The target was a dehydrogenase from Sulfolobaceae, possibly a single domain of it: MSSNLDPVQIAKMPFTERNDAIMHAFNLLLNLDDKSKLEAFKGLLTALGTKAKDEEYINWCDSTLRVLSMYPDDVIKAVLSLRMKAVSELPKELQEKDQKMVTQVLNGLDPSIKEKILKEMKS

The starting antibody Fv, with heavy chain (HC) and light chain (LC) each numbered sequentially: VH: QVQLQQSGPRLVRPSQTLSLTCAISGDSVTGYFSRWSWIRQSPSRGLEWLGRTYFLYVWFNDYAVSVKSRITVNPDTSRNQFTLQLNSVTPEDTALYYCARASVIFTENIIYYFDYWGQGTLVTVSS VL: QSALTQPASVSGSPGQSITISCTGTSSNIGANNNVNWYQQHPDKAPKVLLYEVSKRPSGVSSRFSGSKSGNTASLTISGLQAEDQADYHCSSFVGGKEWVFGGGTKLTVL

All structures and outcomes described here were computed predictions, not experimental measurements.

## Mutant 1: HC F55Y/Y57F

This pair of CDR-H2 edits added a hydroxyl to one ring and removed it from another. HC F55 lay against target Q99. HC Y57 hydrogen-bonded to target R83 and D98, packed against D98, Q99, V102, L106 and M121, and made a backbone hydrogen bond to T103.

When F55Y/Y57F was introduced into the template (the best design so far, here the starting Fv), predicted binding weakened. The mutant could not be placed reliably on the target. Losing the HC Y57 hydroxyl was a plausible cause, but neither edit was tested alone.

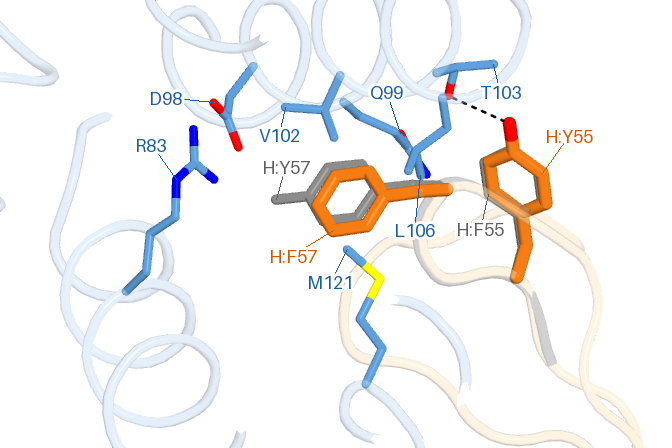
HC F55Y/Y57F, with old side chains in gray, new ones in orange, and target R83, D98, Q99, V102, T103, L106 and M121 in blue. In every panel, a dashed line is a polar contact in that particular model; a bond that most other predictions lack is treated as absent in the text.

## Mutant 2: HC Y57N

A short amide replaced the tyrosine that spanned the target's charged R83 and D98 and nonpolar V102, L106 and M121. On assessment, the Y57N binder was predicted to underperform the template. No dependable pose emerged, but asparagine was probably too small to serve both groups of residues.

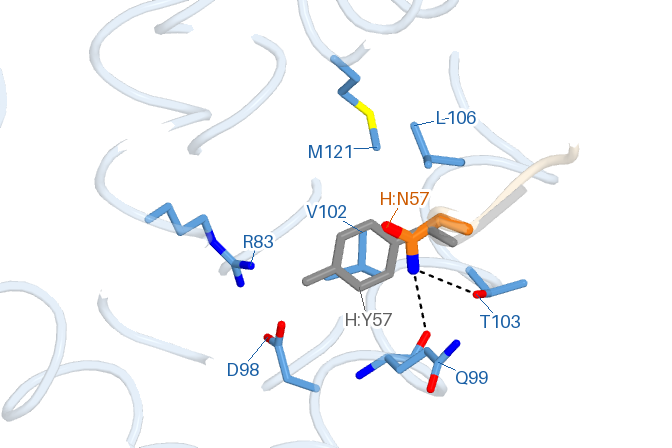
HC Y57N with target R83, D98, Q99, V102, T103, L106 and M121.

## Mutant 3: HC Y57I

Isoleucine put a branched hydrocarbon where HC Y57 had touched target V102, L106 and M121. For this binder, Y57I hindered modelled binding. Its contacts were uncertain, though the result suggested that hydrophobicity alone could not replace a ring with a polar tip.

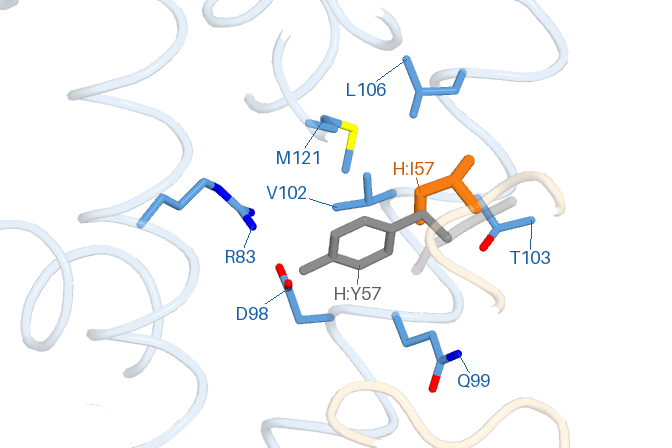
HC Y57I with target R83, D98, Q99, V102, T103, L106 and M121.

## Mutant 4: HC Y57L

Leucine, which branches farther from the backbone than isoleucine, replaced the same tyrosine against the target's helices. With Y57L, computed binding weakened. The binding geometry was unresolved, but leucine likewise had no way to make the side-chain hydrogen bonds to target R83 and D98.

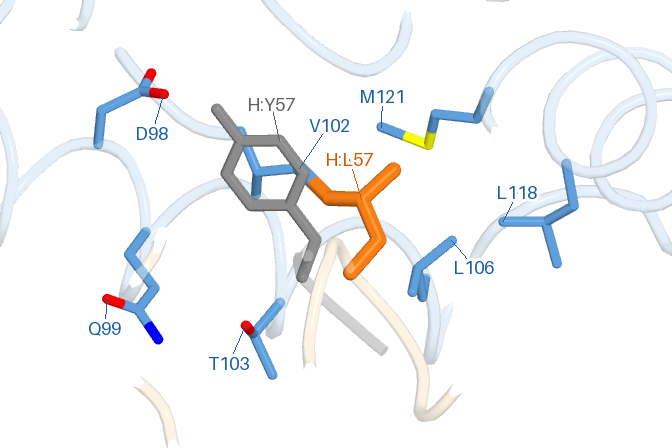
HC Y57L with target D98, Q99, V102, T103, L106, L118 and M121.

## Mutant 5: HC Y57E

This edit placed a negative charge where HC Y57 had bonded to target R83 and D98. When Y57E was introduced into the template, binding was predicted to weaken. There was no trustworthy pose to inspect. A carboxylate could in principle pair with target R83, but it probably suited neither D98 nor the nonpolar surface nearby.

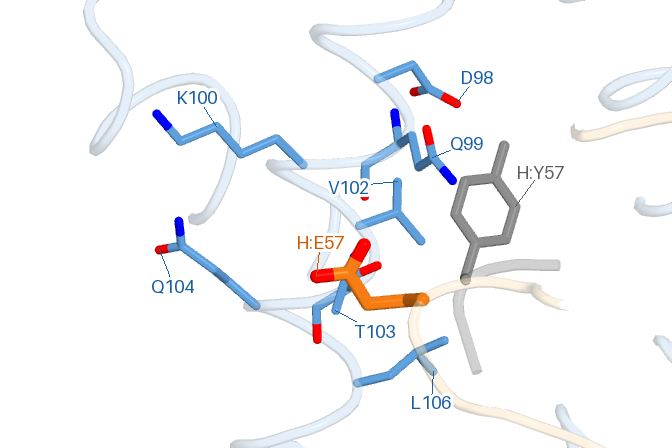
HC Y57E laid onto the template's pose, with target D98, Q99, K100, V102, T103, Q104 and L106.

## Mutant 6: HC V58L

HC V58 in CDR-H2 rested on target L118, and leucine lengthened it by one carbon. Once assessed, the V58L binder fell short of the template in predicted binding. Its placement was uncertain, so crowding against the target helix was only a possible explanation.

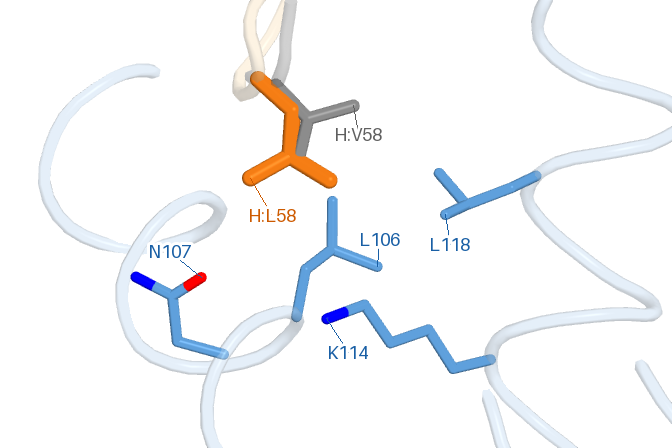
HC V58L with target L106, N107, K114 and L118.

## Mutant 7: HC Y54E

Glutamate replaced HC Y54, a CDR-H2 residue that hydrogen-bonded to the backbone of S123, the last residue of the target sequence. For this binder, Y54E was predicted to hinder binding. No reliable complex was obtained. Glutamate lacks both the ring and the hydroxyl donor, and either loss might have mattered.

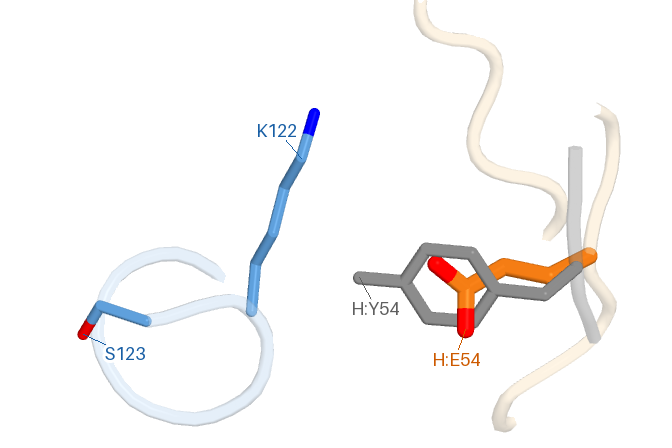
HC Y54E with target K122 and S123.

## Mutant 8: HC Y32I

In CDR-H1, HC Y32 packed against target V87 and Q99, and the edit exchanged its ring for a smaller aliphatic group. With Y32I, predicted binding improved greatly, and this mutant became the template.

HC I32 kept only the contact with target Q99, while HC Y54 gained packing against target S123. HC Y57 lost its hydrogen bonds to target R83 and T103 and its packing against D98. A less bulky residue may have let the loops settle better, but the contacts alone did not explain so large a gain.

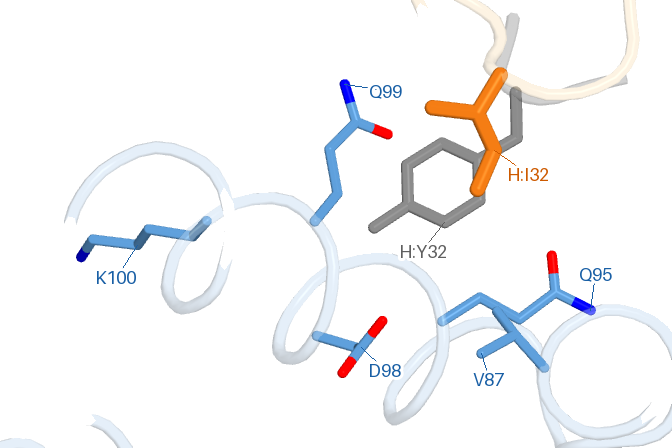
HC Y32I with target V87, Q95, D98, Q99 and K100.

## Mutant 9: HC Y54L

Leucine replaced HC Y54, which now both packed against target S123 and bonded to its backbone. When Y54L was introduced into the template, modelled binding weakened sharply. The new contacts could not be established. Together with Y54E, the result suggested that the end of the target chain favored a ring carrying a hydrogen-bond donor.

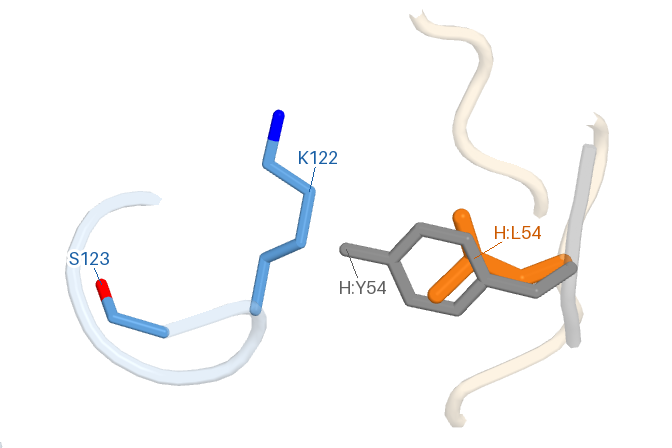
HC Y54L with target K122 and S123.

## Mutant 10: HC V58L

This edit was repeated on the template carrying HC I32, where HC V58 touched target L106 as well as L118. Assessed in this setting, the V58L binder was predicted to underperform the template by a wide margin. Again no pose was dependable, but two losses in different backgrounds pointed to a space better fitted to valine.

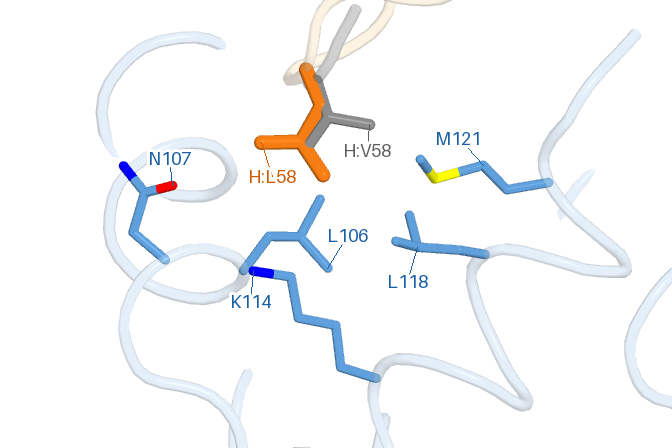
HC V58L with target L106, N107, K114, L118 and M121.

## Mutant 11: HC R35N

HC R35 in CDR-H1 hydrogen-bonded to target S123, and asparagine made the side chain short and neutral. For this binder, R35N strongly hindered computed binding. The complex was too uncertain to interpret, although asparagine probably could not reach as far, and the lost positive charge may also have mattered.

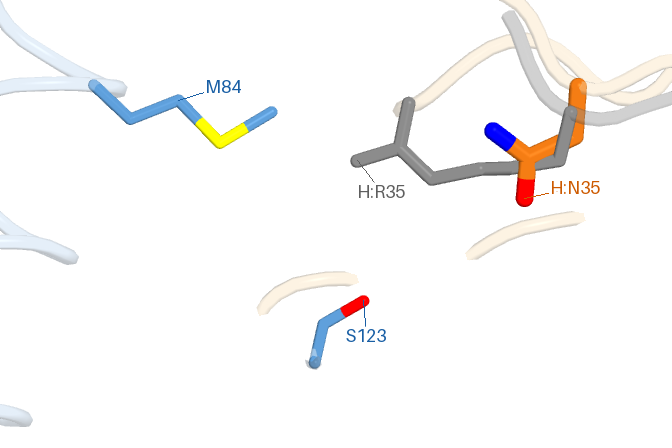
HC R35N with target M84 and S123.

## Mutant 12: HC F33H/T107D

HC F33 in CDR-H1 covered target M84, V87 and S88, while HC T107 in CDR-H3 made a backbone hydrogen bond to target K85. The edits supplied a smaller, polar ring and a negative charge. With F33H/T107D, predicted binding improved greatly, and both edits were carried into the template.

HC H33 touched only target S88, and HC D107 just grazed target K85. HC I32 shifted from target Q99 to S88, and HC L56 lost contact with target M121. HC Y57 regained its bond to target R83 and added packing against M84. The smaller ring may have allowed this repacking, and aspartate may have been attracted to the lysine, but the two contributions could not be separated.

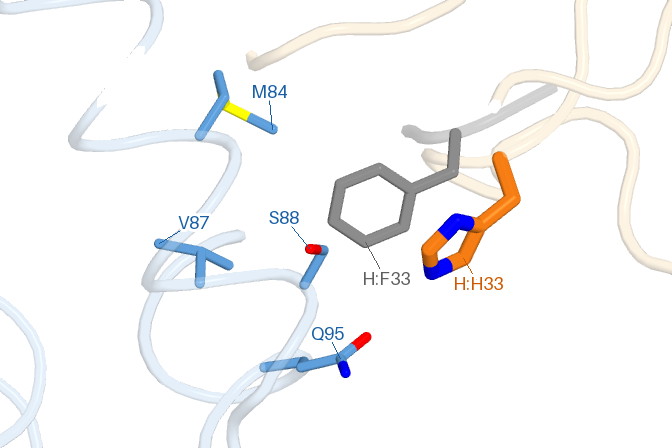
HC F33H with target M84, V87, S88 and Q95.

## Mutant 13: HC F106Y

This edit added a hydroxyl to HC F106 in CDR-H3, which lay across target M84, K85 and S88 and made a backbone hydrogen bond to K85. When F106Y was introduced, modelled binding improved, and the mutant became the template.

HC Y106 kept the same contacts, so they offered no direct explanation. Tyrosine may have preserved the ring packing while better suiting a partly polar patch.

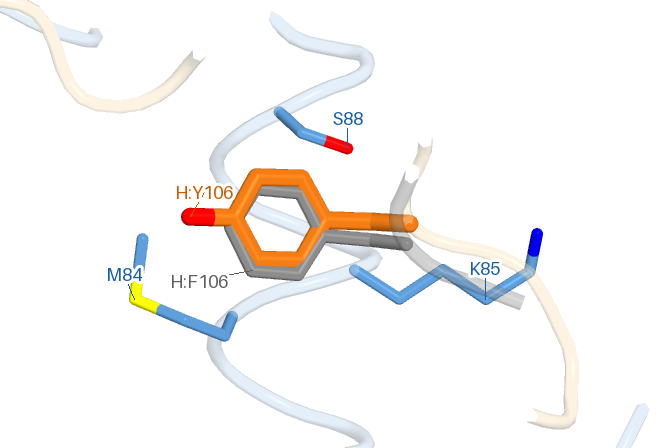
HC F106Y with target M84, K85 and S88.

## Mutant 14: HC F60E

Glutamate replaced HC F60, a CDR-H2 ring that sat against target L118, M121 and K122. On assessment, the F60E binder was predicted to perform far below the template.

HC E60 still touched target K122 and formed a salt bridge with it, but no longer reached L118 or M121. HC R35 and Y54 both lost their hydrogen bonds to target S123. HC I32 moved from target S88 back to Q99, and HC L56 regained target M121. The new charge pair apparently could not repay the lost nonpolar packing and hydrogen bonds.

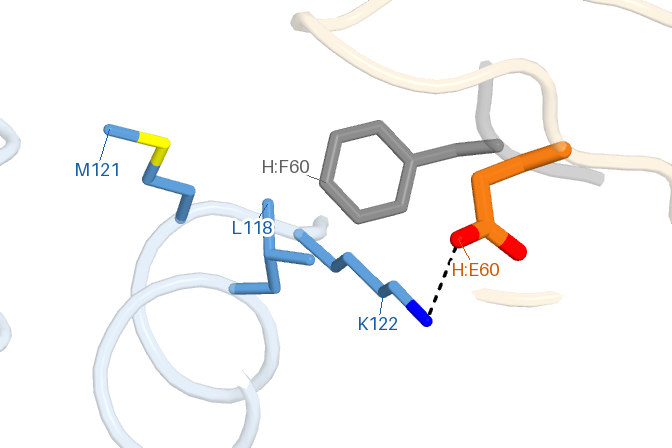
HC F60E with target L118, M121 and K122.

## Mutant 15: HC I32V

Valine trimmed one carbon from HC I32, which in this template packed against target M84 and S88. For this binder, I32V severely hindered predicted binding.

HC V32 touched target Q99 instead. HC L56 regained target M121, but HC Y57 lost packing against target D98, and HC D107 lost a salt bridge that it made to target K85 in the template. Given the Y32I result, this position seemed to favor an intermediate size, with tyrosine too bulky and valine too short.

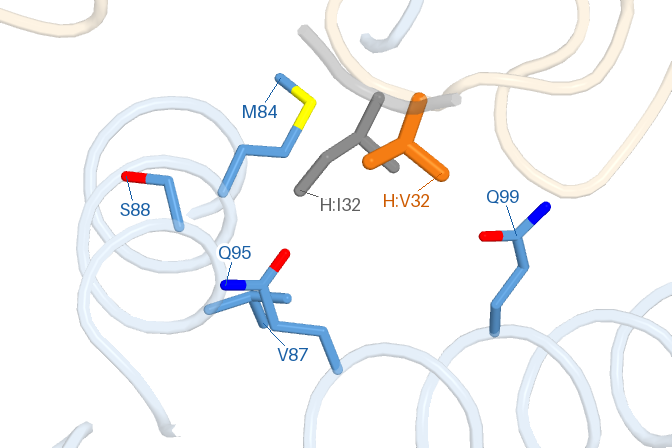
HC I32V with target M84, V87, S88, Q95 and Q99.

## Final design and target preferences

The best design overall was mutant 13, which carried HC Y32I/F33H/F106Y/T107D. It had a confidently modelled interface and was predicted to bind far better than the starting Fv.

Its sequence: VH: QVQLQQSGPRLVRPSQTLSLTCAISGDSVTGIHSRWSWIRQSPSRGLEWLGRTYFLYVWFNDYAVSVKSRITVNPDTSRNQFTLQLNSVTPEDTALYYCARASVIYDENIIYYFDYWGQGTLVTVSS VL: QSALTQPASVSGSPGQSITISCTGTSSNIGANNNVNWYQQHPDKAPKVLLYEVSKRPSGVSSRFSGSKSGNTASLTISGLQAEDQADYHCSSFVGGKEWVFGGGTKLTVL

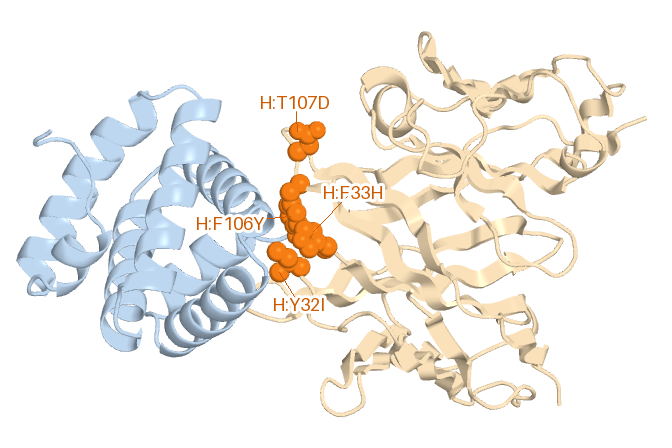
The whole final complex, with the target in pale blue, the binder in pale orange, and side chains that differ from the start as orange spheres.

The modelled interface ran through the HC, with no LC contacts. At its center, the predictions favored tyrosine at HC 57, with its ring against nonpolar helical residues and its hydroxyl available to target R83 and D98. Beside it, they favored a compact valine at HC 58 against target L118, and phenylalanine at HC 60 across target L118, M121 and K122. At the target's chain end, they favored the long hydrogen-bond donors HC R35 and Y54 facing S123. HC N61, D62 and Y112 also held this end but were never varied.

Along target M84, K85 and S88, the predictions favored a medium-sized isoleucine at HC 32, tyrosine at HC 106, and the polar HC H33 with the acidic D107, which were supported only as a pair. They disfavored replacing the rings at HC 54, 57 or 60 with any of the nonaromatic residues tried, even when a salt bridge was gained. They also disfavored shortening HC R35 or I32 and enlarging HC V58.